The starting design is a nanobody (VHH) modelled against a DUF4325 domain-containing protein from Sphingobacteriaceae.

Target sequence: MQEQTIIKVNLSDGDKLSLYKELVQNLDKITALLVGYHFKSRGRVINVSVIESSVEFIKPLMATFMVQYTIGQFNACADVDFTEAATMEMLVDINLEKAEAVITGEYIPEREPDEF

Starting nanobody: QVQLQESGGGLVQAGGSLRLSCAASGTIGSFRSGGWYRQAPGKEREFVATINFDGSTNYADSVKGRFTISRDNAKNTVYLQMNSLKPEDTAVYYCAVRISFFRGLAYWGQGTQVTVSS

This is the structural model for those sequences.
């Protein structure tokens, strides 16, 4: 299982700070991507942020970054205090010509216990 | 400069319990996945358990129901709770952590000895 989203970006080149700002402007789309991973468990995704120091280009116009967020659980208790800190690594693939970027979350394999 | 520190191994009687820990340092954010592998003398290293970034787990058939893998993201640590230990669980246990999925970065610990006496 792997989730993706497309964001609009206004970038002139592969500048780390400029990419970070574009990611922050698109936190709604990044949050929607994360919801796709937690919908079945009824986890609520809140407090999403991009870890600025995690933004790293692996080649021109393609970078990895980390988001941190909280998963809230509300279904098993009258008291809704269950929260869990979480992170996800994401890949961003920038198309300057289209002024777009594709953001991809981590892949969850179903049947590969020996992937190390 | 990622480093893994394994602990919790030792000598235990059959039927006993041990808890292994593997703490990762020198990373940005939490590790993406963690796992435990083991190698007995004269045998190939074998899979024991894995835990993904979402907390989902996989176990070798030989340990299901007896071993539990877990993670603490705040401490960047993966654990293996080993219950109902048997002499055949005797091995060097290695932790492995994947630091980056998209960059293909994974690291192995140096191993910790677990010995189960009958």
């Amino acid at each position: 299982m792997q989730e993706q989203t497309i964001i609009k970006v206004n970038l002139s080149d592969g500048d780390k700070l400029s990419l970070y700002k574009e990611l922050v402007q698109n936190l709604d789309k990044i949050t929607a991507l994360l919801v796709g991973y937690h919908f079945k468990s009824r986890g609520r995704v809140i407090n999403v942020s991009v870890i600025e120091s995690s933004v790293e280009f692996i080649k021109p116009l393609m970078a990895t970054f980390m988001v941190q967020y909280t998963i809230g659980q509300f279904n098993a208790c009258a008291d809704v205090d269950f929260t869990e800190a979480a992170t996800m690594e994401m890949l961003v693939d920038i198309n300057l010509e289209k002024a777009e970027a594709v953001i991809t979350g981590e892949y969850i394999p179903e049947r590969e216990p020996d992937e190390f | 400069q990622v480093q893994l520190q394994e602990s919790g191994g030792g000598l235990v009687q059959a039927g006993g319990s041990l808890r292994l820990s593997c703490a990762a340092s020198g990373t940005i954010g939490s590790f993406r996945s963690g796992g435990w592998y083991r190698q007995a003398p004269g045998k190939e290293r074998e899979f024991v358990a894995t835990i993904n970034f979402d907390g989902s787990t996989n176990y070798a058939d030989s340990v299901k129901g007896r071993f539990t893998i877990s993670r603490d993201n705040a401490k960047n640590t993966v654990y293996l709770q080993m219950n109902s230990l048997k002499p055949e669980d005797t091995a060097v246990y290695y932790c492995a952590v994947r630091i980056s999925f998209f960059r293909g970065l994974a690291y192995w610990g140096q191993g910790t000895q677990v010995t189960v006496s009958s």

Numbering runs sequentially along each chain, not by an antibody scheme. All structures and binding effects here are computed, and none has been tested in the laboratory.

The nanobody's CDR1 and CDR3 meet a target strand running from Glu84 to Leu91, while Phe53 in CDR2 rests on target Tyr37, Met88, Glu106 and Ile108. The target's C-terminal tail lies across the framework, where binder Tyr37, Ala96, Arg98 and Trp108, among others, surround its final residue, Phe116. All mutations are in the nanobody, and each step is compared with the current lead, initially this design.

## Step 1: T50A/D54A/N58S

All three mutations fall in CDR2. Thr50 packs against target Pro113 and Phe116, while Asp54 only grazes target Ile108 and Asn58 grazes Pro113.

Predicted binding is improved, and this variant becomes the current lead. Ala50 touches target Glu115 and Phe116, Ala54 settles against Ile108, and Ser58 packs on Pro113 and hydrogen-bonds to its backbone. Both the new bond and the removal of a charge beside an acidic region could help, but this step cannot separate them.

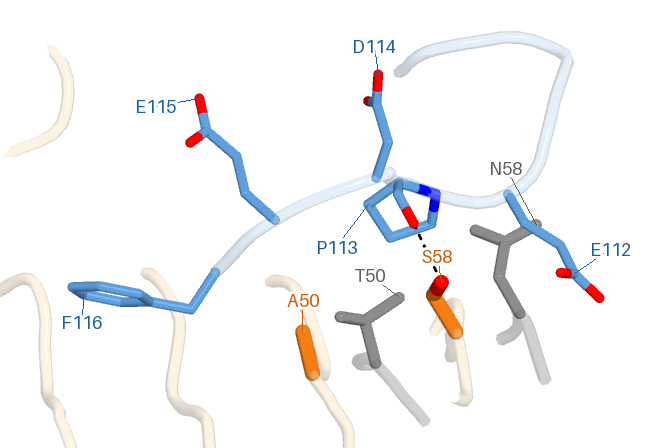
N58S and T50A beside target residues Glu112 to Phe116, with old side chains in gray, new ones in orange and the target in blue. In every panel, a dashed line is a polar contact in that particular model; only those that persist from model to model count as bonds in the text.

## Step 2: A50T

Ala50, which touches target Glu115 and Phe116, reverts to threonine.

Predicted binding is essentially unchanged, so the lead keeps alanine. Thr50 only brushes Phe116. Either small residue seems acceptable, which suggests that the previous gain came from position 54, position 58 or both.

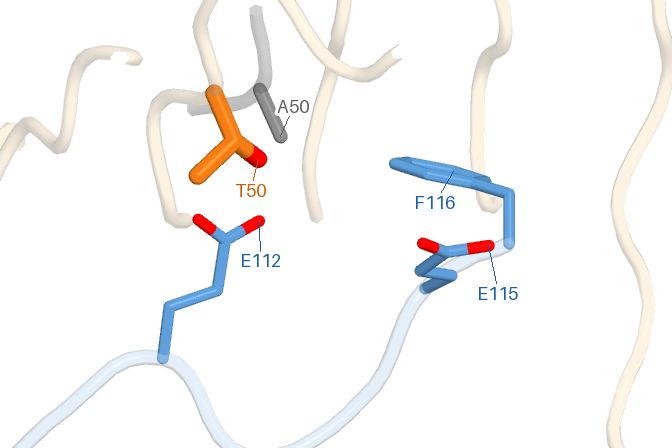
A50T with target Glu112, Glu115 and Phe116.

## Step 3: F53W

Phe53 in CDR2 lies against target Met88, Glu106 and Ile108. Tryptophan offers a larger ring system and a hydrogen-bond donor.

The modelled interaction stays about as strong, and Phe53 is retained. Trp53 keeps those contacts, reaches target Tyr37 and hydrogen-bonds to the backbone of Tyr107. The site evidently has room, but extra contacts need not bring a net gain.

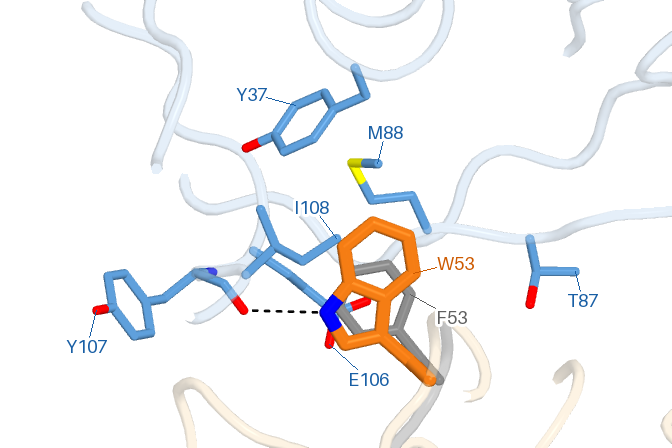
F53W among target Tyr37, Met88, Glu106, Tyr107 and Ile108.

## Step 4: R32K

Arg32 in CDR1 packs on target Met66 and Met88, hydrogen-bonds to Thr87, including its backbone, and forms a salt bridge with Glu106. Lysine keeps the positive charge.

The variant is expected to be a far weaker binder and is dropped. No reliable bound arrangement emerges. Charge alone appears insufficient: arginine's flat guanidinium group can engage several partners at once, which lysine's single amino group probably cannot match.

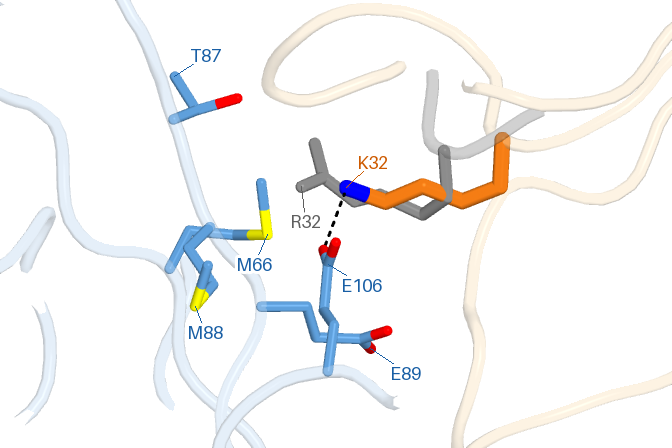
R32K near target Met66, Thr87, Met88 and Glu106.

## Step 5: N52R/S58A/F102V

In CDR2, Asn52 lightly touches target Pro109, and Ser58 bonds to the Pro113 backbone. Phe102 in CDR3 nestles among target Thr64, Glu89, Met90, Leu91, Gly105 and Glu106, with a backbone hydrogen bond to Glu89.

Predicted binding is sharply reduced, and the lead stands. The complex can no longer be modelled with confidence. Valine would fill much less of the Phe102 site, alanine lacks serine's hydroxyl, and arginine adds bulk, so any of the three could contribute.

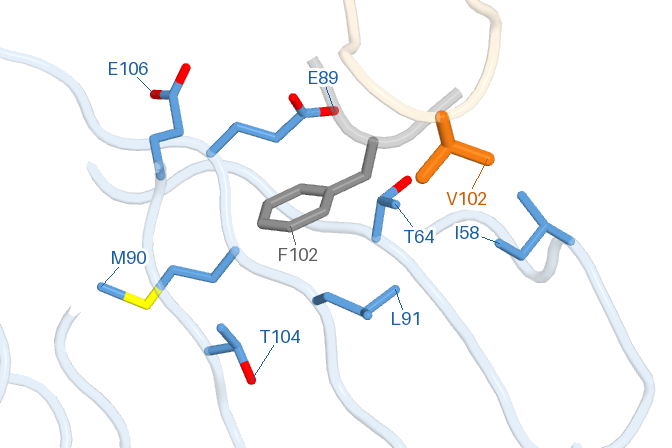
F102V, overlaid on the earlier design's pose, with target Thr64, Glu89, Met90 and Leu91.

## Step 6: I28D/R32N/F101W

Ile28 in CDR1 touches target Ser54, and Arg32 links target Thr87 and Glu106. Phe101 in CDR3 packs on Glu106 and Tyr107 while its backbone bonds to Glu89.

The modelled interaction gets much weaker, with no dependable pose, and the mutations are discarded. Asparagine is shorter than arginine and uncharged, making R32N a plausible cause in light of step 4. The other two mutations cannot be judged separately.

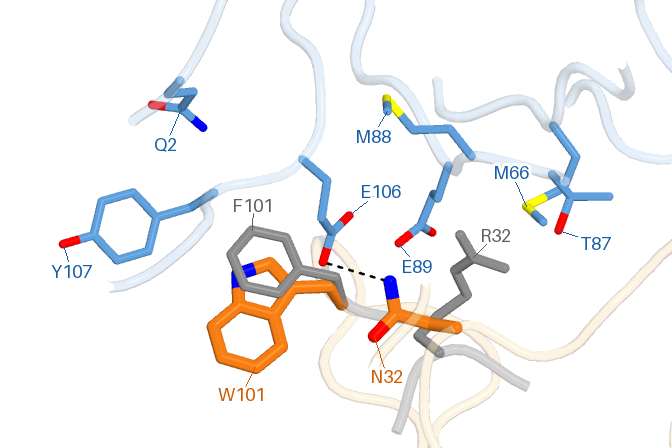
R32N and F101W near target Thr87, Glu89, Glu106 and Tyr107.

## Step 7: F53Y

This mutation adds a hydroxyl to Phe53, the ring resting on target Met88, Glu106 and Ile108.

Predicted binding is reduced, so phenylalanine stays. Tyr53 touches the same residues, and the contacts do not explain the loss. Since tryptophan fits, size alone is an unlikely cause; the hydroxyl may be partly buried without a partner.

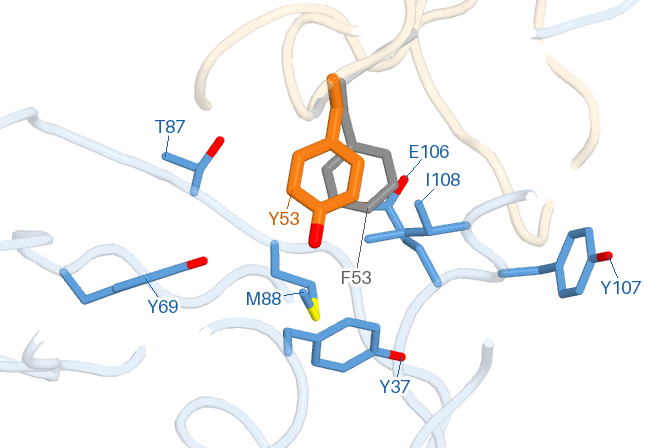
F53Y among target Tyr37, Tyr69, Met88, Glu106 and Ile108.

## Step 8: F102E

Glutamate replaces Phe102, whose neighbours on the target include Thr64, Met90, Leu91, Glu89 and Glu106.

A far weaker binder is expected, and the variant is set aside. It has no convincing placement on the target. The mutation probably both removes nonpolar packing and puts a negative charge near two glutamates. As a single change, it shows how much the model depends on this position.

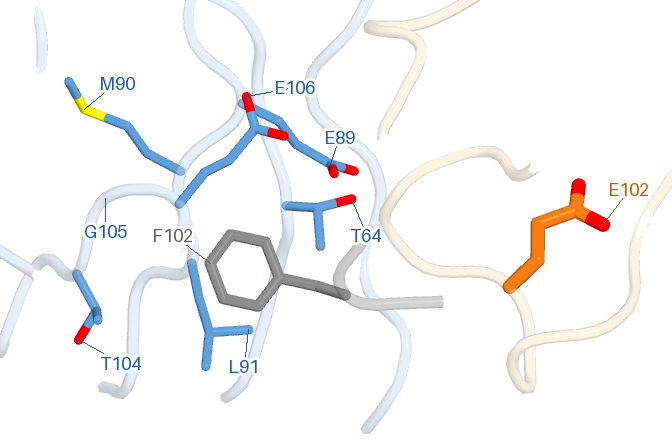
F102E, overlaid on the earlier design's pose, with target Thr64, Glu89, Met90, Leu91 and Glu106.

## Step 9: A96N/R98Q/R103M

In CDR3, Ala96 and Arg98 flank target Phe116, while Arg103 packs on target Ile58 and hydrogen-bonds to Thr64.

Predicted binding falls steeply, leaving the lead as it is. The nanobody shifts, and neither Asn96 nor Gln98 keeps a consistent target contact. Met103 retains only Ile58. Binder Tyr37 and Ala50 also lose Phe116, and Ser58 loses its bond to Pro113. The grip on the tail seems to loosen, and removing two positive charges may also hurt against this acidic target.

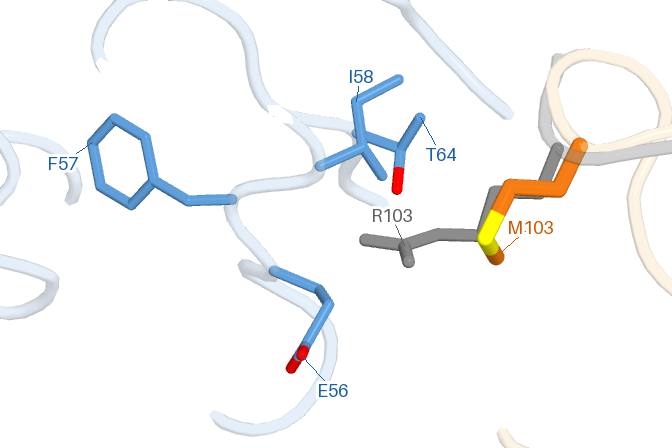
R103M beside target Glu56, Phe57, Ile58 and Thr64.

## Step 10: A54M

Ala54 in CDR2 touches only target Ile108. Methionine is longer, flexible and still nonpolar.

The modelled interaction gets stronger, making this the current lead. Met54 keeps Ile108 and extends to Tyr37 and His38 on a target helix. Binder Phe53 also gains target Tyr37, and framework Phe47 gains Asp114 and Glu115. Methionine probably covers surface that alanine cannot reach.

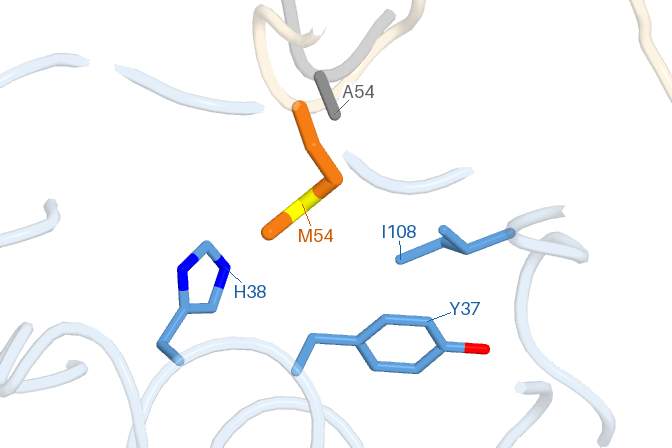
A54M with target Tyr37, His38 and Ile108.

## Step 11: S30Y/S100R/F102H

Ser30 in CDR1 skims target Met66 and Thr87. In CDR3, Ser100 hydrogen-bonds to target Glu89, and Phe102 occupies its site by Met90 and Leu91.

This combination is expected to be a much weaker binder and is not kept. Its position on the target is uncertain. Histidine is smaller and more polar than phenylalanine, so a loss would fit the other variants at 102, although crowding by Arg100 or Tyr30 is also possible.

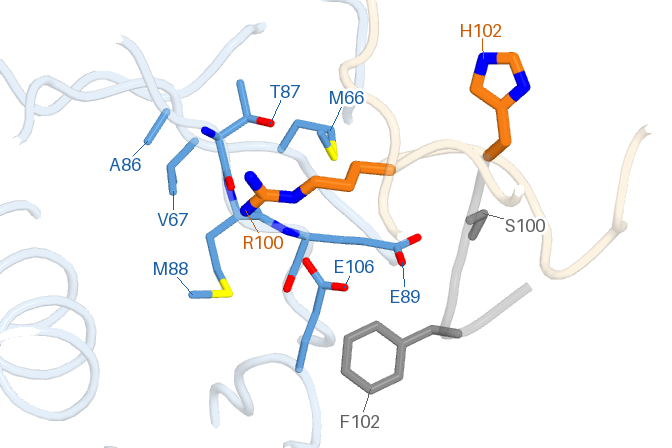
F102H and S100R, overlaid on the earlier design's pose, near target Met66, Thr87, Glu89 and Glu106.

## Step 12: V97H

Val97, at the base of CDR3, makes only glancing contact with target Phe116.

Predicted binding is greatly reduced, and valine remains. His97 touches Phe116 just as lightly, so the local contacts offer no explanation. In CDR1, however, Ile28 loses target Ile51 and Ser54, and Arg32 loses Met66. Valine may support the nanobody's loops from within, in a space that histidine disturbs.

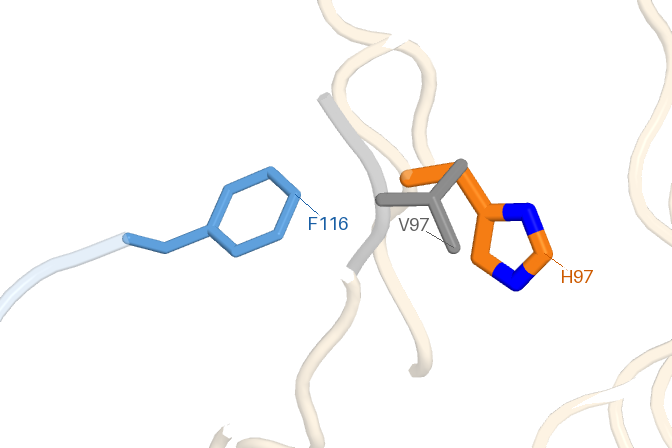
V97H near target Phe116.

## Step 13: S30F/A50T/S58R

Ser30 lies at the edge of target Met66 and Thr87, and Ala50 touches Phe116. Ser58 packs on target Glu112 and Pro113 and bonds to the latter's backbone.

The variant is expected to be a stronger binder and takes over as the current lead. Phe30 covers target Ala85, Ala86 and Thr87, with a backbone hydrogen bond to Thr87. Arg58 bonds to the backbones of Glu112 and Pro113 and forms a salt bridge with Asp114, despite the like charge of target Arg111 nearby. Thr50 just brushes Glu112.

Binder Tyr37 and Asn52 gain hydrogen bonds to the Asp114 backbone and Glu112 respectively, while binder Lys64 loses a salt bridge to Glu112. Because A50T was neutral earlier, Phe30 and Arg58 are the likelier contributors, in unknown shares.

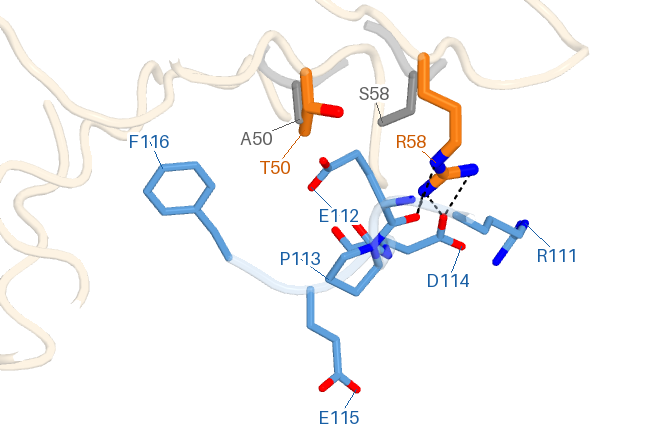
S58R and A50T along target residues Arg111 to Phe116.

## Step 14: S33F

Ser33 in CDR1 sits against target Phe116, and the mutation puts a large ring in its place.

The modelled interaction gets weaker, so serine stays. Phe33 touches both Pro113 and Phe116, but packing is lost between binder Arg32 and target Met88, Arg58 and Asp114, and Phe102 and Thr104. The added bulk probably nudges the partners out of their close fit.

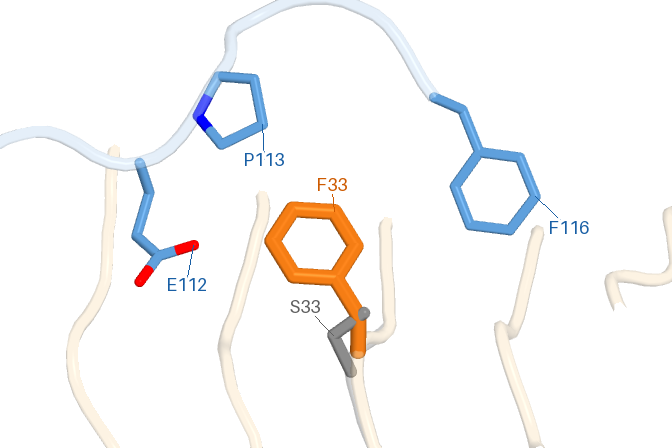
S33F with target Glu112, Pro113 and Phe116.

## Step 15: G29L/R58N/F101G

Gly29 in CDR1 grazes target Ile51, Met66 and Thr87. Arg58 holds the target's tail from Arg111 to Asp114, and Phe101 lies on target Glu106 and Tyr107.

Predicted binding is severely reduced, and the lead is kept. No trustworthy pose is found. Asparagine cannot form the salt bridge, but the starting design docked with Asn58. That points toward the lost ring and added flexibility at 101, or the new bulk at 29, without isolating either.

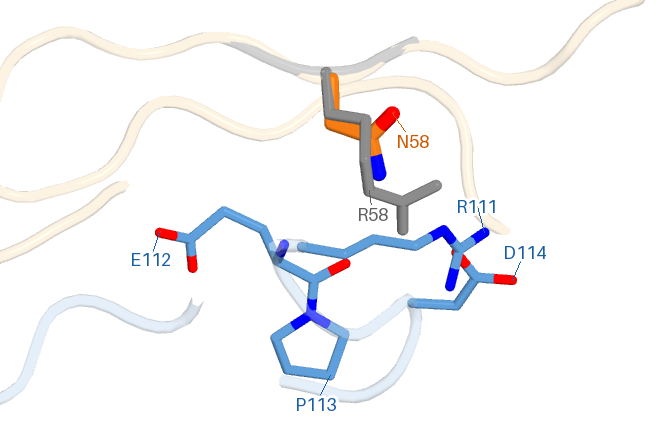
R58N, overlaid on the earlier design's pose, beside target residues Arg111 to Asp114.

## Step 16: R32I

Isoleucine, branched and nonpolar, replaces Arg32, which packs on target Met66, Met88 and Glu106 and makes polar bonds to Thr87 and Glu106.

The modelled interaction gets far weaker, and the mutation is rejected. Ile32 merely touches Glu106. Binder Phe101 and Phe102 both lose their packing on that residue, and Arg58 loses its packing on Asp114. Arginine seems to organize its surroundings in a way that neither charge nor nonpolar bulk alone reproduces.

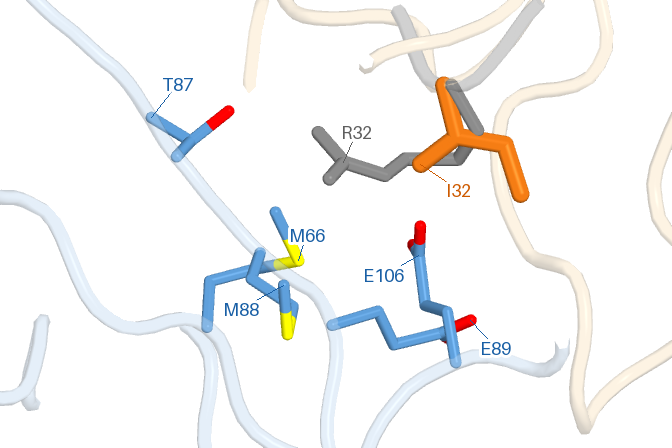
R32I near target Met66, Thr87, Met88 and Glu106.

## Step 17: N52D

Asn52 in CDR2 now hydrogen-bonds to target Glu112. Aspartate has a similar shape but a negative charge.

The variant is expected to be a weaker binder, so asparagine is retained. Asp52 makes no lasting target contact, and binder Arg58 loses its packing on Arg111 and Asp114 along with the salt bridge. Replacing a hydrogen-bond donor with an acid probably repels Glu112 and unsettles the tail.

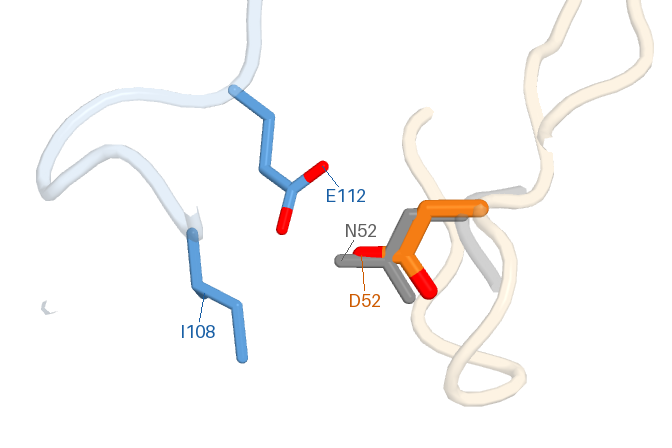
N52D with target Ile108 and Glu112.

## The resulting design

The best design overall is the lead from step 13: QVQLQESGGGLVQAGGSLRLSCAASGTIGFFRSGGWYRQAPGKEREFVATINFMGSTRYADSVKGRFTISRDNAKNTVYLQMNSLKPEDTAVYYCAVRISFFRGLAYWGQGTQVTVSS

It differs from the start by S30F/D54M/N58R, since position 50 has returned to threonine. Its interface is modelled confidently, and predicted binding is greatly improved over the start.

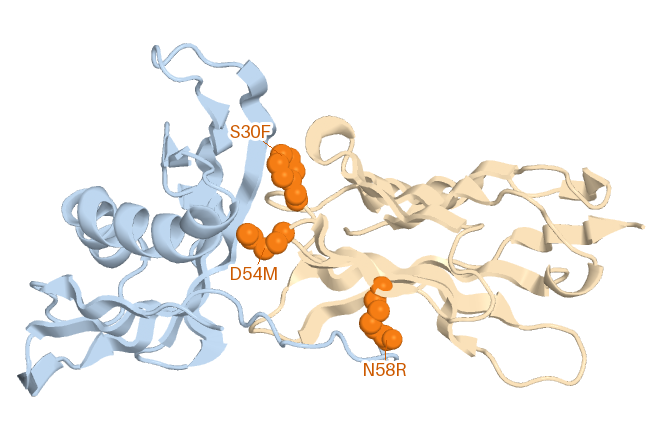
The whole final complex, with the target in pale blue, the binder in pale orange and side chains that differ from the start as orange spheres.

The predictions favor a binder that holds both the target's Glu84 to Leu91 strand and its acidic tail. At the strand, they favor arginine at binder position 32, linking target Thr87 and Glu106, and phenylalanine at 102, against Met90 and Leu91. Binder Phe30, Ser100 and Phe101 add packing or hydrogen bonds there, though none was tested alone. Position 53 suits phenylalanine or tryptophan, and 54 suits a long nonpolar side chain reaching target Tyr37 and His38.

Along the tail, the favored binder has a neutral hydrogen-bond donor at 52, small residues at 33 and 50, and probably arginine at 58, with its Tyr37, Ala96, Arg98 and Trp108 enclosing target Phe116. The predictions argue against acids at binder positions 52 and 102, tyrosine at 53, a bulky ring at 33, histidine in place of Val97, and replacing Arg32, even with lysine.